The surface this nanobody covers belongs to an archaeal cupin domain-containing protein. It combines strands and loops, with exposed hydrophobic side chains among charged ones, and runs out to the chain's C-terminus.

Target sequence: MGFKAVPYTDVELENVTEEGAEGAKIRWLISKKDQATRFAMRYFEIAEGGHSPLHTHPWEHEVFVMKGKCKVVCDGEESVLTEGGVIFVPENTKHNFQNIGEGELHFICVVPMMD

Starting nanobody: EVQLQESGGGLVQAGGSLRLSCAASGSSISLYMMGWYRQAPGKQREVVAVITRSGKAYYVDSVKGRFTISRDNAKNTVYLQMNSLKPEDTAVYYCNVEDDDGYGVTEWGKGTLVTVSS

Folding the sequences together gives this model.
């Protein structure tokens, strides 16, 4: 069955163990585990002072800031966003998301399935 | 657990070619998206190419048309064919295992040095 309708808090919160991450956790809200075929929807929780890895990927990211204060760095350009902020990260750009606020930074990140 | 070992690096003249290999053990690479990354001195590690479980390949712009990633699941090995090498390609090259969902749980090889002389 592929249908899934649950509160996001029911989805397991996992540590981001990738080199370069600091204080980052992830919920795989919708992914291949749910038999999704086109997109993965992820929910990130970044501790105060934390950040995602500084990465380059051959895919784009679509991001919506749920709460907190996010500094996004993308190919050396910086922007600061809070709740309701939207971020588009083009493919093949070096980027990360930094929590520069007090308390936790939460955002949704959607990426394409590469197969 | 997957263990990864790169080979095939070395010194090559600009315009030359090298083929890197990444031999995997402990688990079948057929379960994973695989990638090649590189780290030049003083820089952060960056993606070069990824290849999905089905064999679809993606490249950064700086290597498109020059590099080819491939996989041989029967030999549990991933390759990077590097043609038309430039001094800017000089780096330690690492293969890794990536999850299809693209989150940061990865296994890395020990790296192989590629030096391209002008």
């Amino acid at each position: 069955m592929g249908f899934k309708a649950v509160p996001y808090t029911d989805v397991e919160l996992e540590n981001v163990t990738e080199e370069g991450a600091e204080g980052a956790k992830i919920r795989w809200l919708i992914s291949k585990k749910d038999q999704a075929t086109r997109f993965a929807m992820r929910y990130f929780e970044i501790a105060e002072g934390g950040h995602s890895p500084l990465h380059t990927h051959p895919w784009e990211h679509e991001v919506f800031v749920m709460k907190g204060k996010c500094k996004v760095v993308c190919d050396g350009e910086e922007s600061v966003l809070t709740e309701g902020g939207v971020i588009f990260v083009p493919e093949n750009t070096k980027h990360n998301f930094q929590n520069i606020g007090e308390g936790e930074l939460h955002f949704i990140c959607v990426v394409p399935m590469m197969d | 657990e997957v263990q990864l070992q790169e080979s095939g690096g070395g010194l090559v003249q600009a315009g030359g070619s090298l083929r890197l290999s990444c031999a995997a053990s402990g688990s079948s690479i057929s379960l994973y998206m695989m990638g090649w990354y590189r780290q030049a001195p003083g820089k952060q590690r960056e993606v070069v190419a990824v290849i999905t479980r089905s064999g679809k390949a993606y490249y950064v712009d700086s290597v498109k048309g020059r590099f080819t990633i491939s996989r041989d699941n029967a030999k549990n090995t991933v390759y990077l064919q590097m043609n038309s090498l430039k001094p800017e390609d000089t780096a330690v090259y690492y293969c890794n295992v990536e999850d299809d969902d693209g989150y940061g749980v990865t296994e890395w090889g020990k790296g192989t040095l590629v030096t391209v002389s002008s």

Every structure here is computed, and every effect on binding is a model's judgment of the interface, with nothing measured. Residues are numbered sequentially along each chain, without an antibody numbering scheme.

At the start, the binder's CDR2 sits against target Pro58, Met114 and Asp115, while CDR3 reaches target Ile26, Trp28 and Lys32. Each trial mutates the best design so far, which we call the baseline.

## Trial 1

We begin with S54N, D100L and Y103D. Binder Ser54 hydrogen-bonds to target Asp115, Asp100 forms a salt bridge with target Lys32, and Tyr103 lies against target Ile26 and Trp28. The variant is predicted to bind more weakly. Its pose is uncertain, but putting a charge against hydrophobic side chains may be costly.

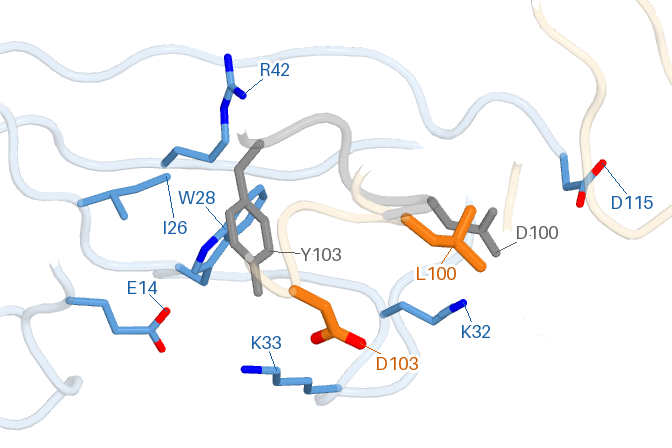
Y103D and D100L overlaid on the earlier pose near target Trp28 and Lys32, with old side chains gray, new ones orange and target residues blue. Here and below, any dashes link polar atoms that lie close in one sampled model; the text goes by what most predictions agree on, which may be fewer bonds.

## Trial 2

Next come Y58R and G104M. Binder Tyr58 rests on target Pro58 and Met114, hydrogen-bonding to the latter's backbone, while Gly104 grazes target Glu18. This is a poorer predicted binder. The model cannot place it reliably, though losing the ring's packing could matter.

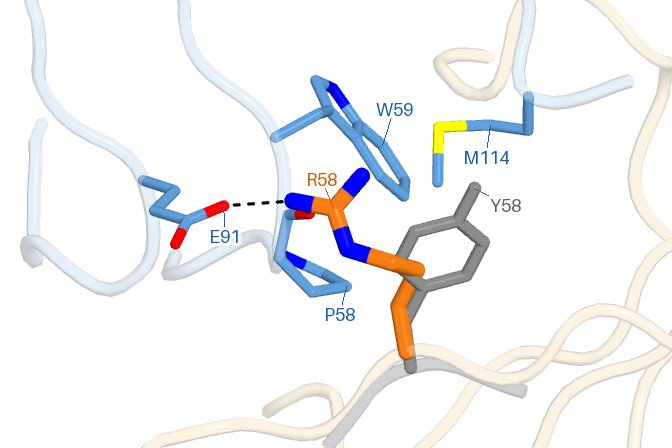
Y58R with target Pro58 and Met114.

## Trial 3

R53W replaces an arginine near the like charge of target Lys32, and Y103F takes the hydroxyl off the ring against target Ile26 and Trp28. The modelled interface deteriorates. Without a dependable pose, we cannot say why.

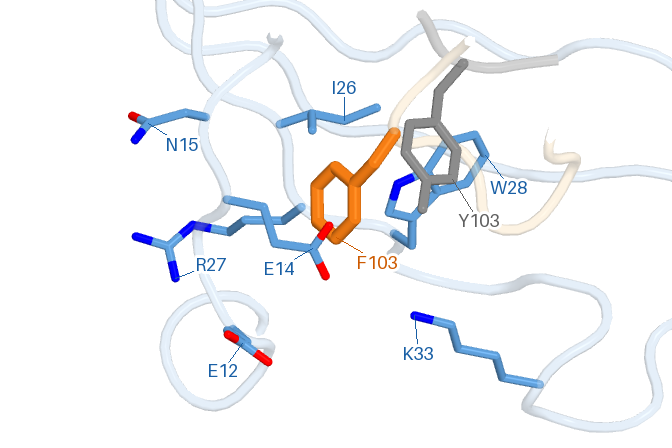
Y103F overlaid on the earlier pose, with target Ile26 and Trp28.

## Trial 4

Here we have K56I, Y58F and G104R. Binder Lys56 and Gly104 only brush the target, whereas Tyr58 packs and hydrogen-bonds at target Met114. We expect a weaker binder. No clear pose emerges, though phenylalanine lacks the hydroxyl that presumably makes that bond.

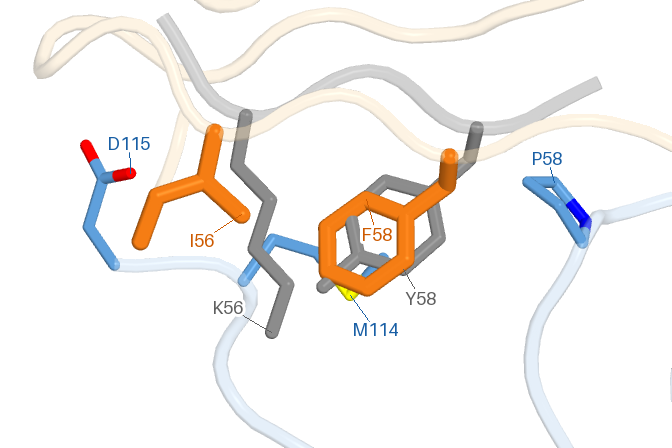
Y58F and K56I with target Pro58, Met114 and Asp115.

## Trial 5

E98R and Y103E alter CDR3, where Glu98 skims target Trp59 and Tyr103 leans on target Trp28. Predicted binding weakens. The placement is unreliable, but again an acid replaces a ring on hydrophobic ground.

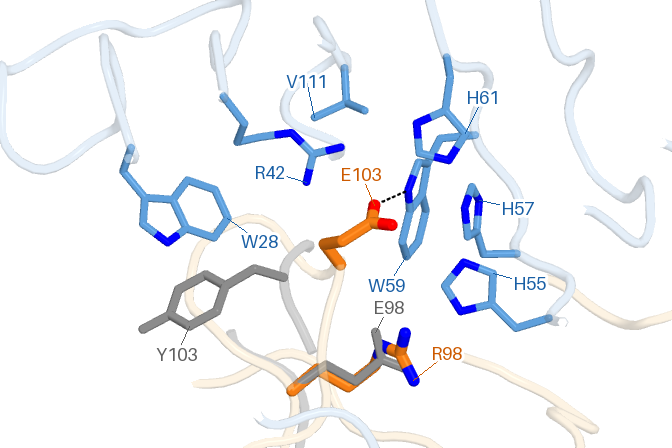
Y103E and E98R with target Trp28, Arg42 and Trp59.

## Trial 6

E98Y and Y103F change the same two residues, one at the edge of target Trp59, the other on target Ile26 and Trp28. The variant is predicted to bind far more tightly and becomes the baseline.

Tyr98 now packs against target Trp59, and Phe103 nestles among target Trp28, Trp59, Val111, Pro112 and Met113. The binder's framework gains hydrogen bonds to target Thr56, although Asp100 loses its salt bridge. Burying two rings probably helps, but Y103F also appeared in trial 3, so it does not guarantee a gain.

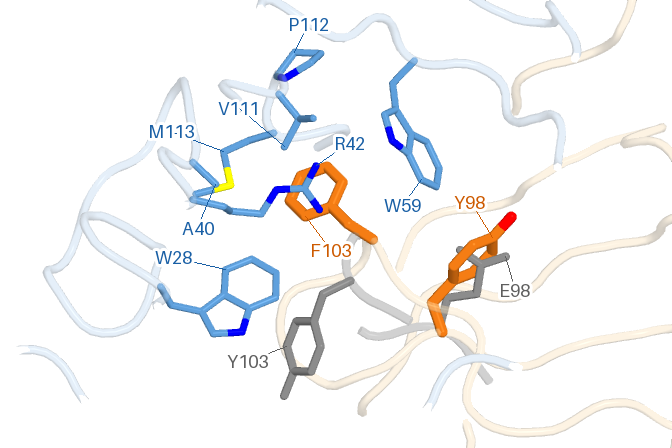
Y103F and E98Y with target Trp28, Trp59, Val111 and Pro112.

## Trial 7

Y58D and G104D put acids in place of the ring on target Pro58 and Met114 and the glycine beside target Glu18. The result is a much poorer predicted binder, with no trustworthy pose. Lost packing and repulsion from Glu18 are both plausible causes.

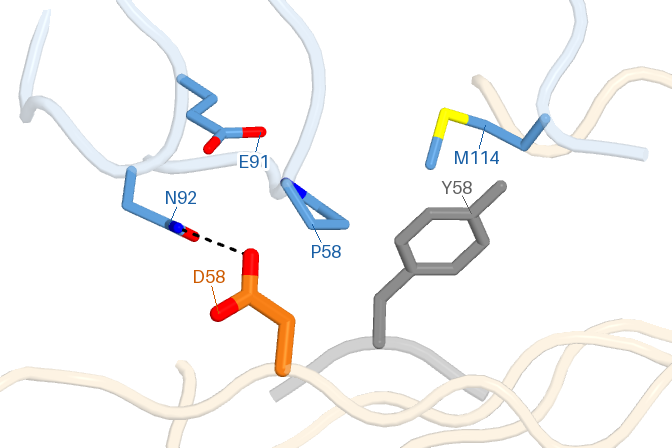
Y58D with target Pro58, Glu91 and Met114.

## Trial 8

Now consider K56M, D101A and G102Y. Binder Lys56 brushes the target's tail, Asp101 touches target Trp28, and Gly102 grazes target Trp59. The modelled interface deteriorates sharply. Ala101 still meets Trp28, and Tyr102 reaches target Trp59, Met113 and Met114, but binder Phe103 loses Trp59. The added ring may be competing with its neighbour.

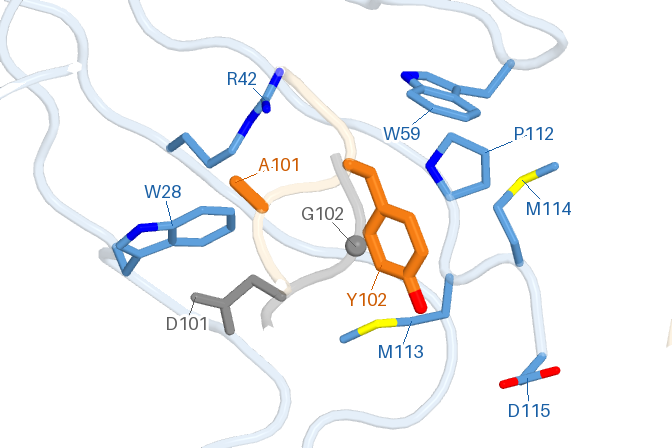
G102Y and D101A with target Trp28, Trp59 and Met113.

## Trial 9

K56V, D100Y and F103L replace a peripheral lysine, an aspartate with a backbone hydrogen bond to target Lys32, and the ring between the target's two tryptophans. Binding is predicted to be far weaker. The pose is unresolved, though leucine might fill the ring's space poorly.

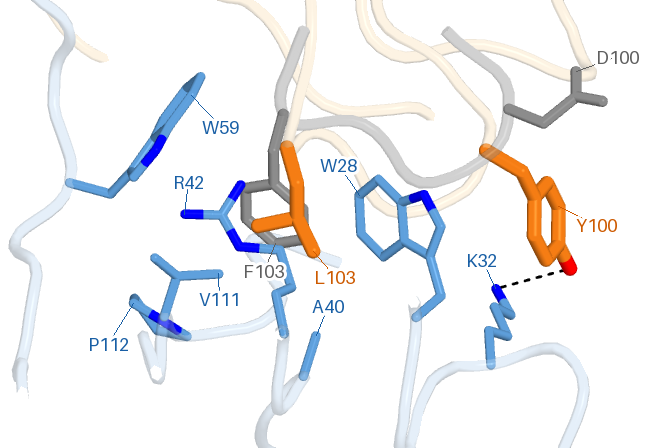
F103L and D100Y with target Trp28, Lys32 and Trp59.

## Trial 10

Take S28I, M33L and F103G. Binder Ser28 has no lasting contact, Met33 lies on target Trp59 and Met114, and Phe103 occupies the hydrophobic pocket. This is expected to be a much weaker binder. Leu33 keeps only Met114, Gly103 hardly reaches the target, and binder Tyr58 loses its hydrogen bond. The emptied pocket is a likely contributor.

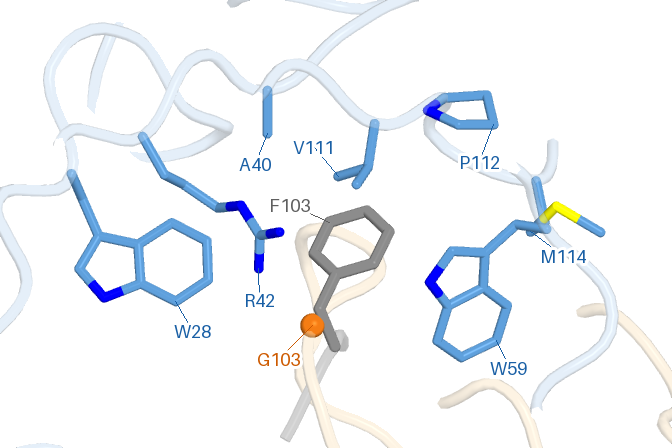
F103G with target Trp28, Trp59 and Val111.

## Trial 11

This trial combines F103G, V105I and T106L. Beside the pocket-filling Phe103, binder Val105 skims target Glu18 and Thr106 has no steady partner. The variant is predicted to bind more weakly. Ile105 gains packing on Glu18, which apparently cannot offset the missing ring and binder Asp101's lost contact with target Trp28.

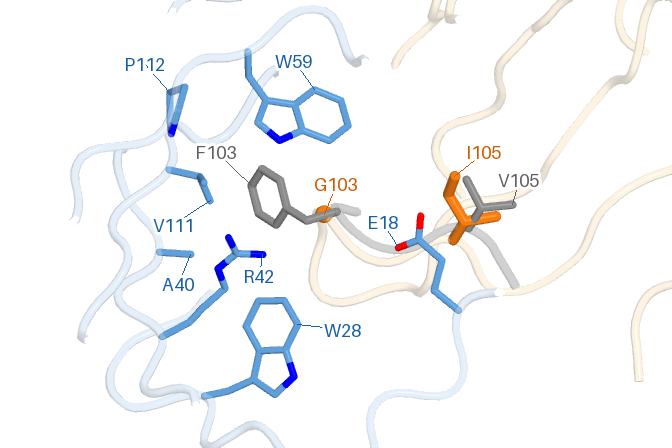
F103G and V105I with target Glu18, Trp28 and Trp59.

## Trial 12

D101E and F103L change two residues that touch target Trp28. We get a far poorer predicted binder. Glu101 keeps that contact, but Leu103 holds only target Trp28 and Val111, giving up Trp59, Pro112 and Met113. Being hydrophobic seems insufficient here without the ring's size and shape.

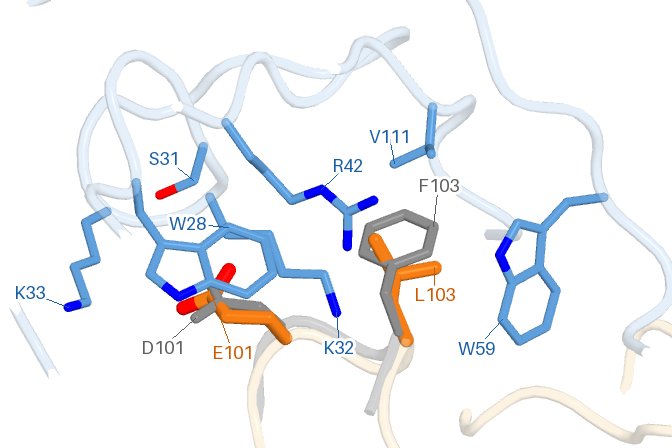
F103L and D101E with target Trp28, Trp59 and Val111.

## Trial 13

We turn to T52R, Y98V and D99N. Binder Thr52 packs on target Met114 and hydrogen-bonds to Asp115, Tyr98 covers target Trp59, and Asp99 makes no regular contact. Predicted binding falls steeply, and the model settles on no pose. Arginine may crowd the target's tail, while valine may fall short of Trp59.

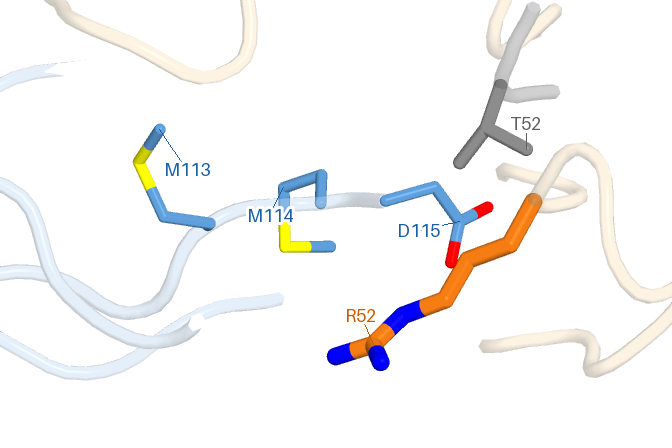
T52R with target Met113, Met114 and Asp115.

## Trial 14

T52V and S54R replace two hydroxyl-bearing residues bonded to target Asp115, and D101N neutralizes the aspartate on target Trp28. The modelled interface gets worse. Val52 and Asn101 keep their packing, but Arg54 scarcely meets Asp115. Both hydrogen bonds disappear, and a new salt bridge from binder Arg53 apparently does not compensate.

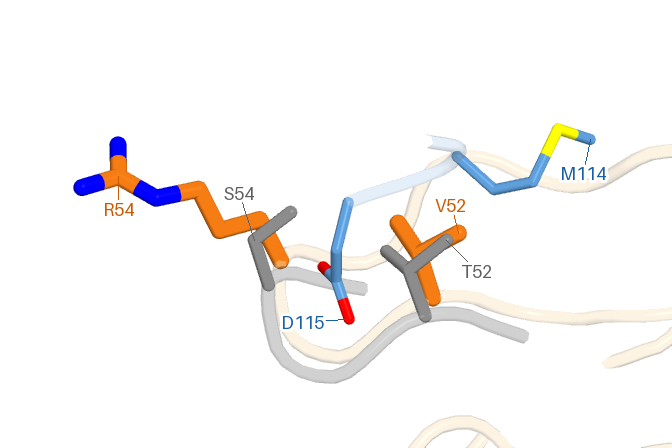
T52V and S54R with target Met114 and Asp115.

## Trial 15

With S54I, D101E and F103R, we alter a hydrogen bond to target Asp115, a contact with target Trp28, and the pocket's ring. A weaker binder is expected. Ile54 merely packs on Asp115, and Glu101 additionally reaches target Lys33. Arg103 touches both tryptophans and bonds to the backbone of target Pro112, but burying its charge may carry a penalty.

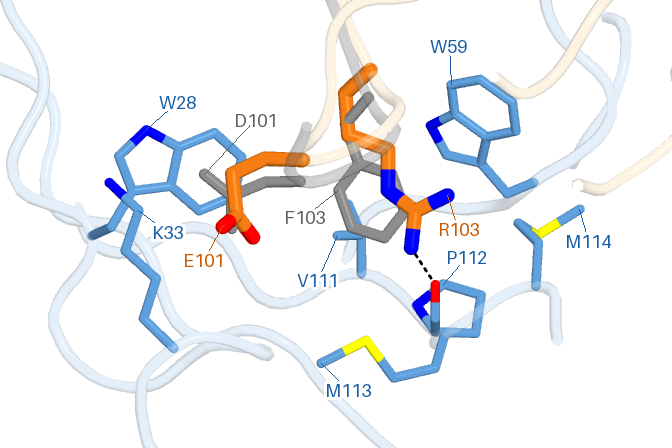
F103R and D101E with target Trp28, Lys33, Trp59 and Pro112.

## Trial 16

R53W, G104M and V105I replace the arginine near target Lys32 and two residues that graze target Glu18. The variant is a better predicted binder, and all three mutations are carried forward.

Trp53 packs on and hydrogen-bonds to target Asp115. Met104 spreads over target Val16, Ile26 and Phe44, while Ile105 packs on Glu18 and adds a backbone hydrogen bond. Wider hydrophobic coverage and relief of charge repulsion could both contribute. Each mutation appeared earlier in a losing combination, so context seems to matter.

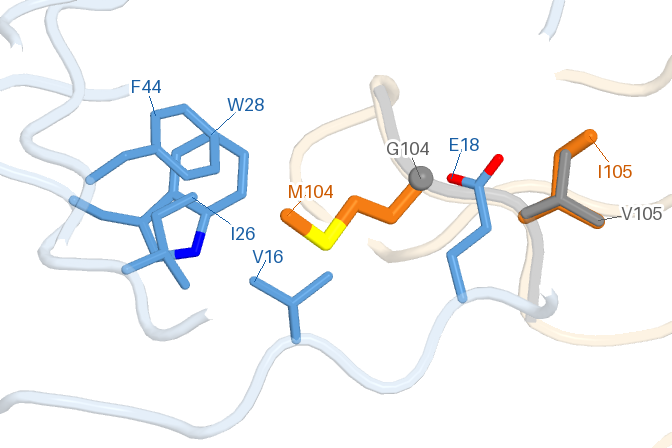
G104M and V105I with target Val16, Glu18, Ile26 and Phe44.

## Trial 17

S28T, M34V and T106I change three binder residues without steady target contacts. The modelled interface improves, making this the baseline. The new residues also stay clear of the target, and binder Trp53 loses its hydrogen bond, so contacts do not explain the gain.

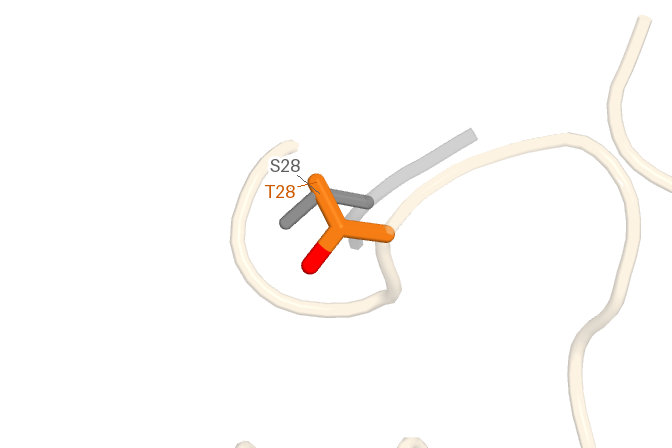
S28T, with no target residue close enough to draw.

## What this target wants

The best design comes from trial 17. It carries S28T, M34V, R53W, E98Y, Y103F, G104M, V105I and T106I, has a confidently modelled interface, and is predicted to bind far more tightly than the start.

Final nanobody: EVQLQESGGGLVQAGGSLRLSCAASGSTISLYMVGWYRQAPGKQREVVAVITWSGKAYYVDSVKGRFTISRDNAKNTVYLQMNSLKPEDTAVYYCNVYDDDGFMIIEWGKGTLVTVSS

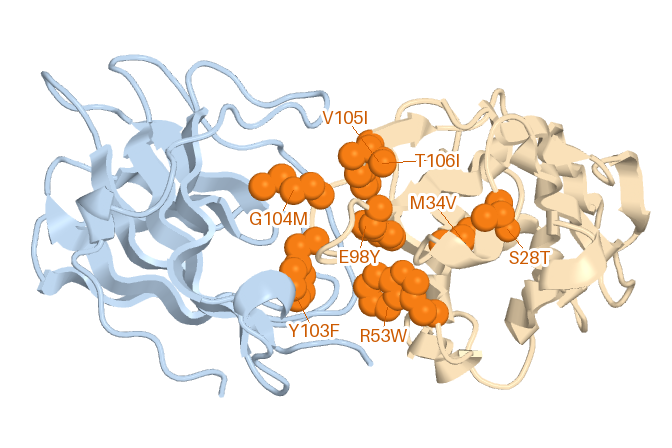
The final complex, with the target pale blue, the binder pale orange and mutated side chains as orange spheres.

The predictions favor a hydrophobic core in CDR3: phenylalanine at binder position 103 between target Trp28 and Trp59, tyrosine at 98 against Trp59, methionine at 104 over target Val16, Ile26 and Phe44, and isoleucine at 105 beside target Glu18. In CDR2, they favor small hydroxyl side chains at 52 and 54 and tryptophan at 53 around target Asp115, with tyrosine at 58 on target Pro58 and Met114. Binder Met33 and the framework's hydrogen bonds to target Thr56 support this arrangement.

They disfavor smaller or charged residues at binder position 103, a bulky ring at 102, and replacing the hydroxyl-bearing residues at 52, 54 and 58. Because every trial changes several residues together, these preferences are inferences from combinations.